The target is a YdhG-like domain-containing protein from Actinomycetota.

Target sequence: MPRTVIDDYLDTVAPVPRATLEKLRQDLHSLLPGVEECISYGLPAFRHDGVVLAAFAAGKQFCSYYPMSGSVLSRIPEAERFEQTKGSLHFDHDRPLPKALVKKMVNERRRIELEKRAKRVKK

Starting nanobody binder, numbered sequentially along its chain: QVQLQESGGGLVQAGGSLRLSCAASGSTSNIEITDWDRQAPGKQRELVATIFKDGNINYADSVKGRFTISRDNAKNTVYLQMNSLKPEDTAVYYCNAGVFNDDDDLEQYWGQGTQVTVSS

Backbone model:
């Protein structure tokens, strides 16, 4: 497989958060078969059917997961134990997110997108 | 709705410094992402620097070590400190804010741009 822009990003990340984010990258591919890697807002991101569903970053103090929606995190009780903003969930450099939590965030993001598509069809 | 006003551009000699400001008004508490982009004549707009609400920052490789993005939440203003300026930095610089709207889509708002000209 050719290198992607996410490989270039991860090469710049220190080893511990790199491993943590590499696990997240692998989980996202498992949860979203056929997902495309891209860059969104300067960050590694994951696009499916033209819609960016997730992004992540290695920050100086913590890693961040971006669900690309302002509604996802508030709908997931398991996310409450993590520091967050409306659009980002923070986790320690050495503590990968549980795959079950990533699955819930991805599924909720996809559900929101399907709702939006249904509304656009109604006009 | 969010409005953005850039300022601080101008003419400067190579090696000099400028500080750009992006003042936000309106529903500013909903801003998740602020970018500085630039566009030189005849070229595509390119990302220069990004600051996220959570404090994460990214820079384009071409400006790393010379430019610093920062934010003053009390003034709803994002700054771009540009040091060691080169003629290649000559461009119109735009700020852009990503904001979650009522449908929770990330909507982009752009400023009008400010010209930076670096003479040799």
């Amino acid at each position: 497989m050719p290198r992607t822009v996410i490989d270039d990003y991860l090469d710049t990340v220190a080893p511990v958060p790199r491993a943590t984010l590499e696990k997240l990258r692998q989980d996202l591919h498992s949860l979203l078969p056929g997902v495309e890697e891209c860059i969104s807002y300067g960050l590694p991101a994951f696009r499916h059917d033209g819609v960016v569903l997730a992004a992540f970053a290695a920050g100086k103090q913590f890693c961040s997961y971006y669900p690309m929606s302002g509604s996802v995190l508030s709908r997931i009780p398991e996310a409450e134990r993590f520091e967050q903003t409306k659009g980002s969930l923070h986790f320690d450099h050495d503590r990968p997110l549980p795959k079950a939590l990533v699955k819930k965030m991805v599924n909720e993001r996809r559900r929101i997108e399907l709702e939006k598509r249904a509304k656009r069809v109604k006009k | 709705q969010v409005q953005l006003q850039e300022s601080g551009g101008g003419l400067v000699q190579a090696g000099g410094s400028l500080r750009l400001s992006c003042a936000a008004s309106g529903s500013t508490s909903n801003i998740e992402i602020t970018d500085w982009d630039r566009q030189a004549p005849g070229k595509q707009r390119e990302l220069v620097a990004t600051i996220f609400k959570d404090g994460n920052i990214n820079y384009a490789d071409s400006v790393k070590g010379r430019f610093t993005i920062s934010r003053d939440n009390a003034k709803n203003t994002v700054y771009l400190q540009m040091n060691s300026l080169k003629p290649e930095d000559t461009a119109v610089y735009y700020c852009n804010a990503g904001v979650f709207n009522d449908d929770d889509d990330l909507e982009q708002y752009w400023g009008q741009g400010t010209q930076v000209t670096v003479s040799s």

All structures and effects on binding described here come from computer predictions of the complex, not from measurements.

## Step 1: L106S

The binder's L106, in CDR3, rests against target Y41. What does L106S do? By the model, it makes binding far less likely. No reliable pose emerges, so the reason is an inference: small, polar serine probably cannot replace leucine's hydrophobic contact with the tyrosine ring.

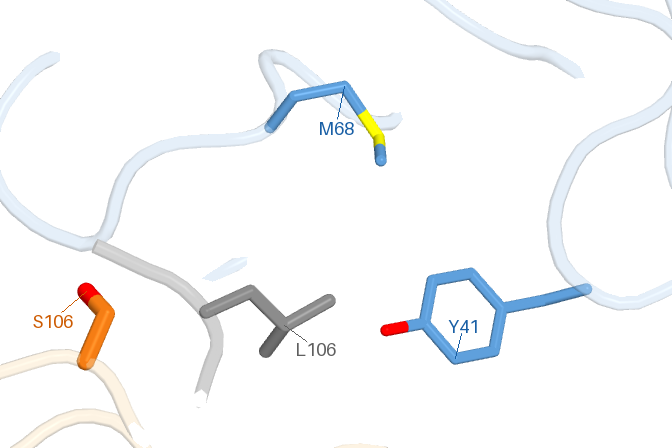
L106S laid onto the earlier design's pose, with the old side chain in gray, the new one in orange and target Y41 and M68 in blue. Only one of the repeated predictions is pictured each time, with dashes for its possible hydrogen bonds; the text goes by what most predictions agree on, which may be fewer bonds.

## Step 2: K53I

What follows from K53I, in CDR2, where the binder's lysine lies against target T85? The predicted chance of binding stays about the same, and the mutation is not kept. Isoleucine also touches T85, which suggests that this contact does not need a positive charge.

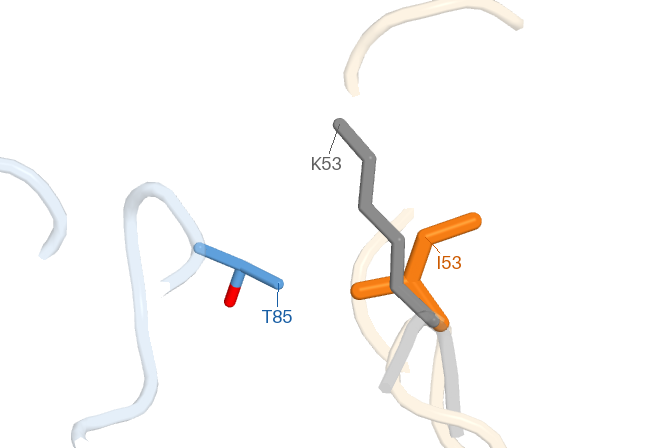
K53I beside target T85.

## Step 3: N56Y+D104L

Binder N56, in CDR2, hydrogen-bonds to target S64 and Y66, while binder D104, in CDR3, touches target G70 and hydrogen-bonds to S71. How does N56Y+D104L fare? The model rates it far less likely to bind and cannot place it with confidence. Added bulk or lost polar bonds could be responsible, at either position.

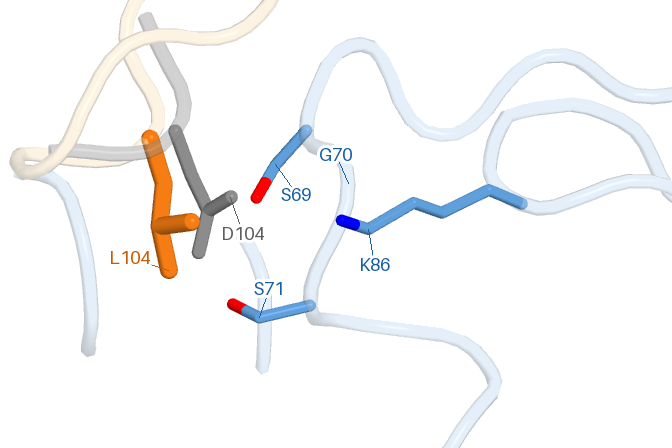
D104L with target S69, G70, S71 and K86.

## Step 4: T50F+D104E

Binder T50, in CDR2, only grazes target Y41, and binder D104 sits on target G70 and S71. What happens when T50F+D104E enlarges both? Binding becomes far less likely in the prediction. No dependable pose shows why, and although crowding is plausible, neither mutation can be blamed alone.

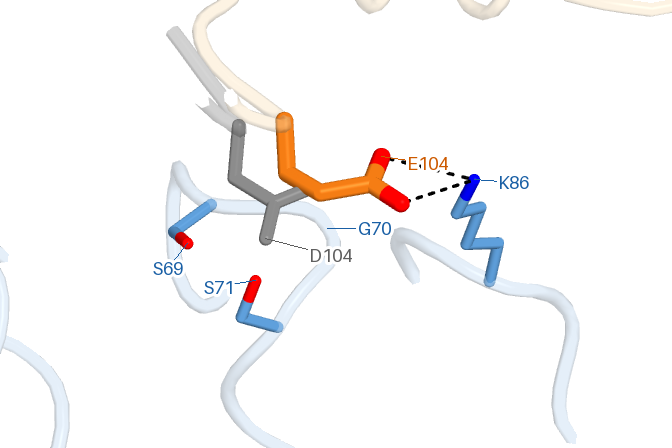
D104E with target S69, G70, S71 and K86.

## Step 5: D54S

In CDR2, binder D54 hydrogen-bonds to target S64 and Y66 and presses against Y66 and H90. What is the effect of D54S? The variant is less likely to bind, by the model. Serine only brushes Y66 and H90, and is probably too short to maintain aspartate's hydrogen bonds.

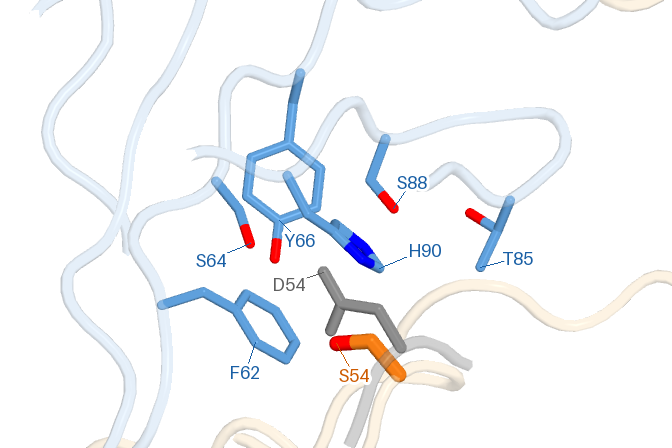
D54S among target S64, Y66, S88 and H90.

## Step 6: Q108F

Binder Q108, in CDR3, hardly reaches target Y41. What comes of placing a ring there with Q108F? The model finds binding less likely. Phenylalanine does settle against Y41, while elsewhere binder F100 trades target M68 for K86. These contacts do not clearly explain the decline.

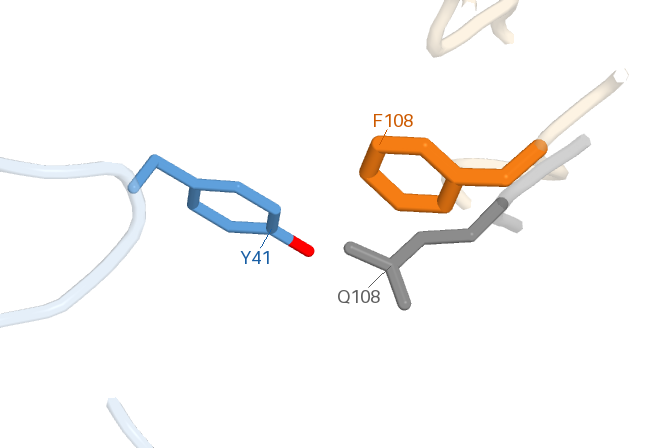
Q108F beside target Y41.

## Step 7: K53E

K53E reverses the charge of the binder lysine that touches target T85. Does the prediction move? Binding is about as likely as before, so the starting nanobody remains the best design so far. Glutamate makes no consistent contact with the target, suggesting that position 53 contributes little.

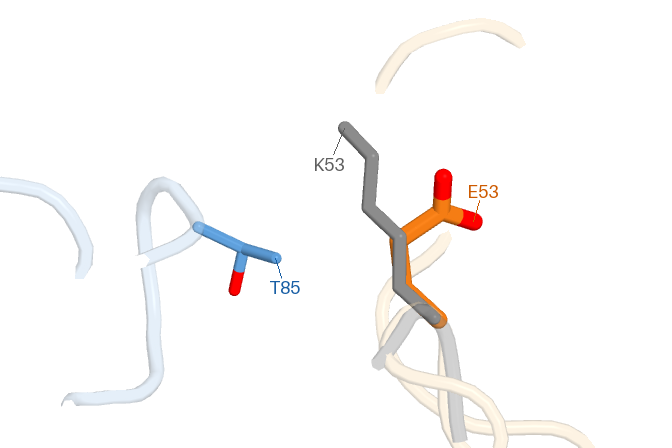
K53E near target T85.

## Step 8: N56Q

N56Q lengthens the binder side chain that hydrogen-bonds to target S64 and Y66. What does the extra carbon do? By the model, this variant is more likely to bind, and it becomes the best design so far. Glutamine still bonds to S64, lies against A57 and gains hydrogen bonds to the target backbone at G59 and F62. The added reach seems to bring its amide to partners that asparagine misses.

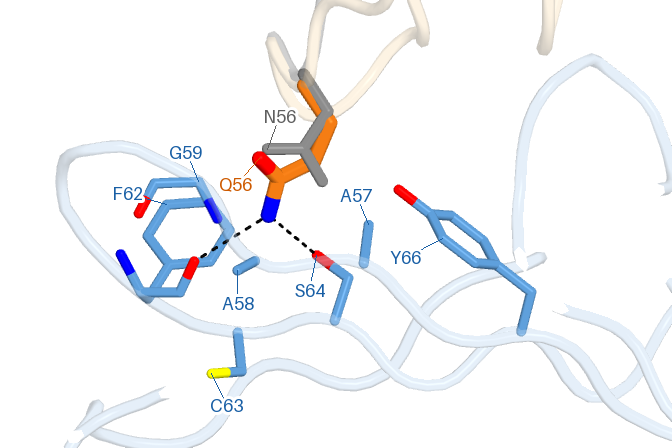
N56Q with target A57, G59, F62, S64 and Y66.

## Step 9: D35W

Binder D35, in CDR1, makes only glancing contact with target Y41. How does D35W compare? It raises the modelled likelihood of binding and is carried forward. Tryptophan packs against Y41, and its broad ring probably covers the tyrosine better than a short, charged side chain can.

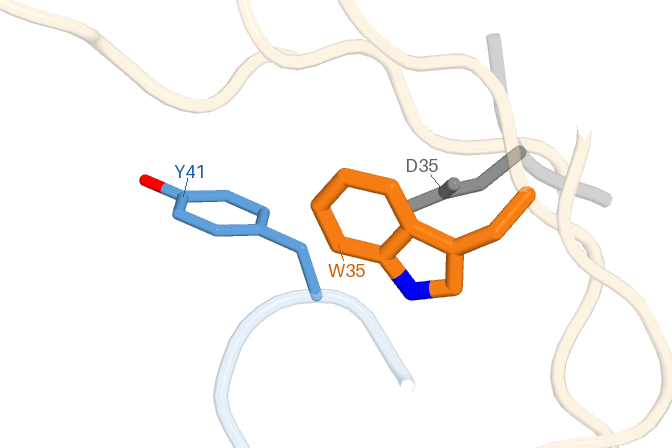
D35W beside target Y41.

## Step 10: N58F

In the best design so far, N58 of CDR2 hydrogen-bonds to the backbone of target G42. What happens when N58F removes that amide? The model judges binding more likely, and the mutation stays. Phenylalanine rests on G42, and the binder's framework residue L47 now meets target Y41. Glycine leaves its backbone accessible to a flat ring, so packing may outweigh the lost bond.

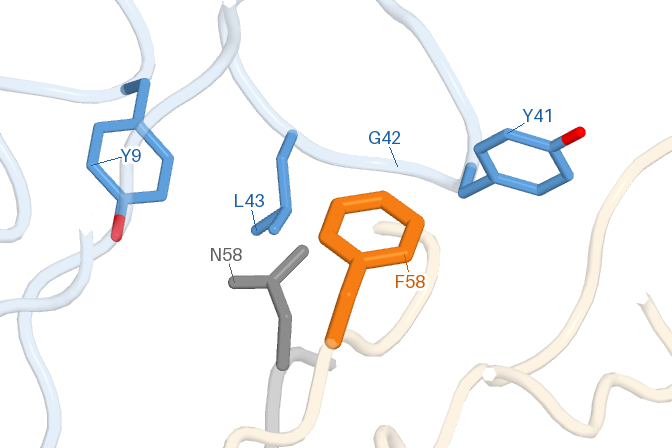
N58F with target Y9, Y41, G42 and L43.

## Step 11: Q56N

Binder Q56 touches target A57 and bonds to S64 and the backbone of G59 and F62. With W35 and F58 now in the binder, what does the reversal Q56N do? It leaves the design less likely to bind, by the model, so Q56 stays. Asparagine returns to S64 and Y66 without the backbone bonds, supporting the idea that reach matters here.

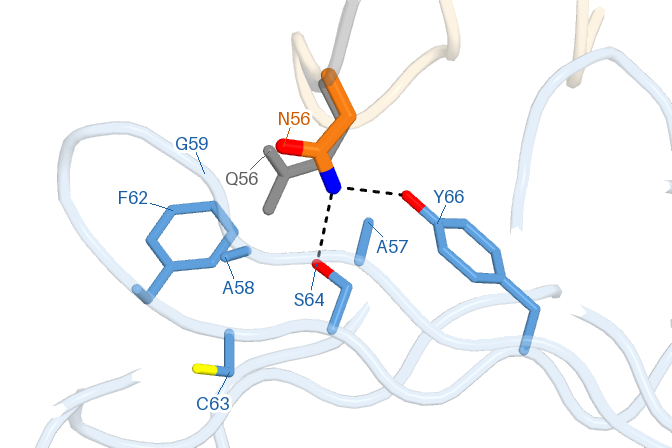
Q56N with target A57, G59, F62, S64 and Y66.

## Step 12: F52W+L106F

Binder F52, in CDR2, nestles against target Y41, L43 and Y66, and binder L106 also touches Y41. How do the larger side chains of F52W+L106F fare? Predicted binding is less likely, and the pair is dropped. Both new residues keep the same partners, so the contacts offer no explanation. Extra bulk at either site may fit less comfortably.

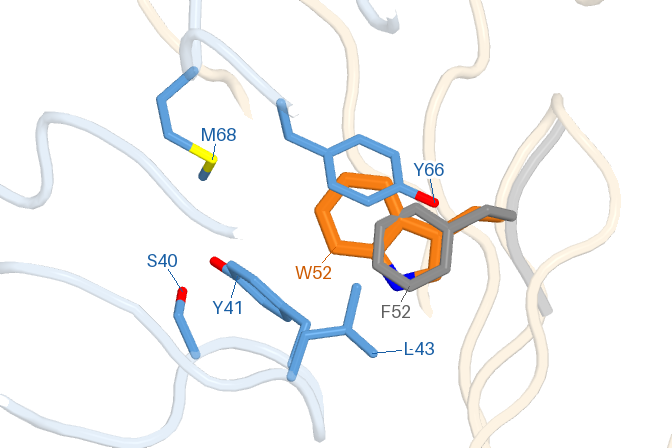
F52W with target Y41, L43, Y66 and M68.

## Step 13: D54K

By now, binder D54 hydrogen-bonds to target S64, Y66, S88 and H90. What does D54K bring? The variant is far less likely to bind, according to the model, which finds no trustworthy pose. Lysine is long, positive and unable to accept hydrogen bonds as aspartate does, so it probably disrupts this polar network.

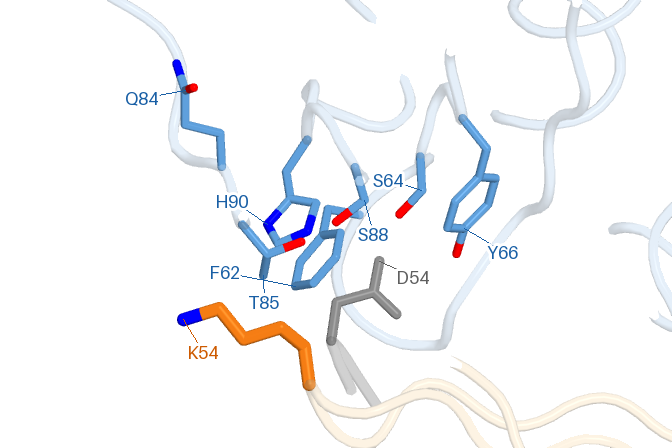
D54K among target S64, Y66, S88 and H90.

## Step 14: F52M+D104N

Binder F52 contacts target Y41, L43 and Y66, while binder D104 bonds to target G70 and S71 and forms a salt bridge with K86. What is the result of F52M+D104N? The model rates it more likely to bind, making it the best design so far. Methionine keeps L43 and Y66 but leaves Y41. Asparagine retains the G70 and S71 bonds, and meets K86 through packing and a hydrogen bond. Binder W35 and L47 gain contact with target G42, perhaps because flexible methionine lets them settle, though neither mutation is tested alone.

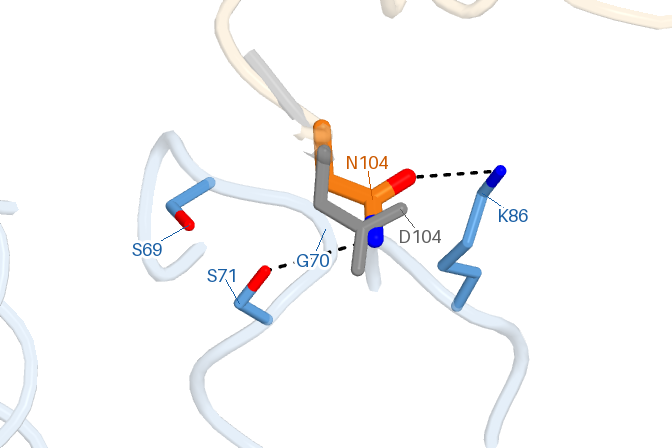
D104N with target S69, G70, S71 and K86.

## Step 15: G98V+N104D

Binder G98, in CDR3, scarcely touches target Y41, and binder N104 bonds to target G70, S71 and K86. Where does G98V+N104D lead? The modelled likelihood of binding is essentially unchanged, and the pair is not adopted. Valine reaches Y41 and aspartate restores the K86 salt bridge, but Y41 loses its contact with binder I33 and its hydrogen bond to the backbone of binder L106. Gains and losses may cancel, or both mutations may matter little.

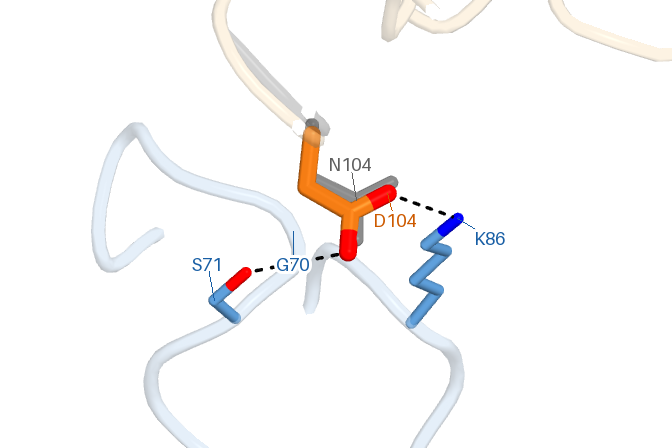
N104D with target G70, S71 and K86.

## The resulting design

The best design overall comes from step 14 and carries D35W+F52M+N56Q+N58F+D104N. By the model, it is far more likely to bind than the starting nanobody, and its interface is predicted with confidence.

Final sequence: QVQLQESGGGLVQAGGSLRLSCAASGSTSNIEITWWDRQAPGKQRELVATIMKDGQIFYADSVKGRFTISRDNAKNTVYLQMNSLKPEDTAVYYCNAGVFNDDNDLEQYWGQGTQVTVSS

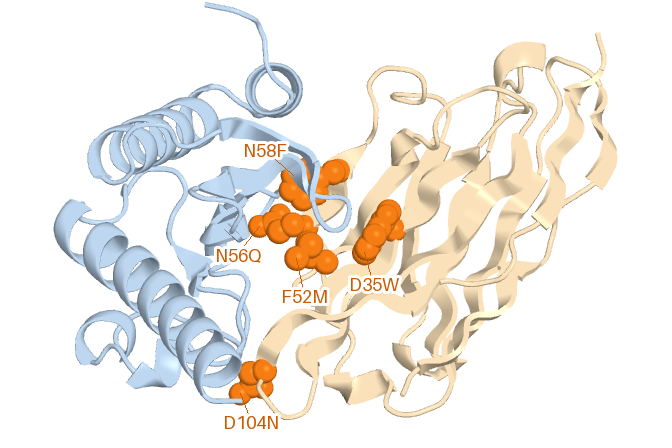
The final complex, with the target in pale blue, the binder in pale orange and the side chains that differ from the start as orange spheres.

## What this target wants

The predictions favor hydrophobic cover around target Y41, G42 and L43. Binder I33, W35 and L106 surround Y41, L47 meets I39 and G42, and M52 lies on L43 and Y66. An aromatic ring suits binder position 58, which ends up against target Y9, L43, P44 and A57. More contact with Y41 is not enough in itself, as Q108F shows.

Around target S64, Y66 and H90, the model prefers polar side chains of particular lengths: aspartate at binder position 54 to accept hydrogen bonds, and glutamine at 56 to reach the target backbone at G59 and F62. Target G70, S71 and K86 appear to suit a short asparagine or aspartate at binder position 104, with F100 packed alongside. Binder position 53 tolerates both replacements tried.

The predictions argue against serine at binder position 106, serine or lysine at 54, and phenylalanine at 108. They also disfavor the bulkier pairs N56Y+D104L, T50F+D104E and F52W+L106F, although the share of each mutation remains unknown.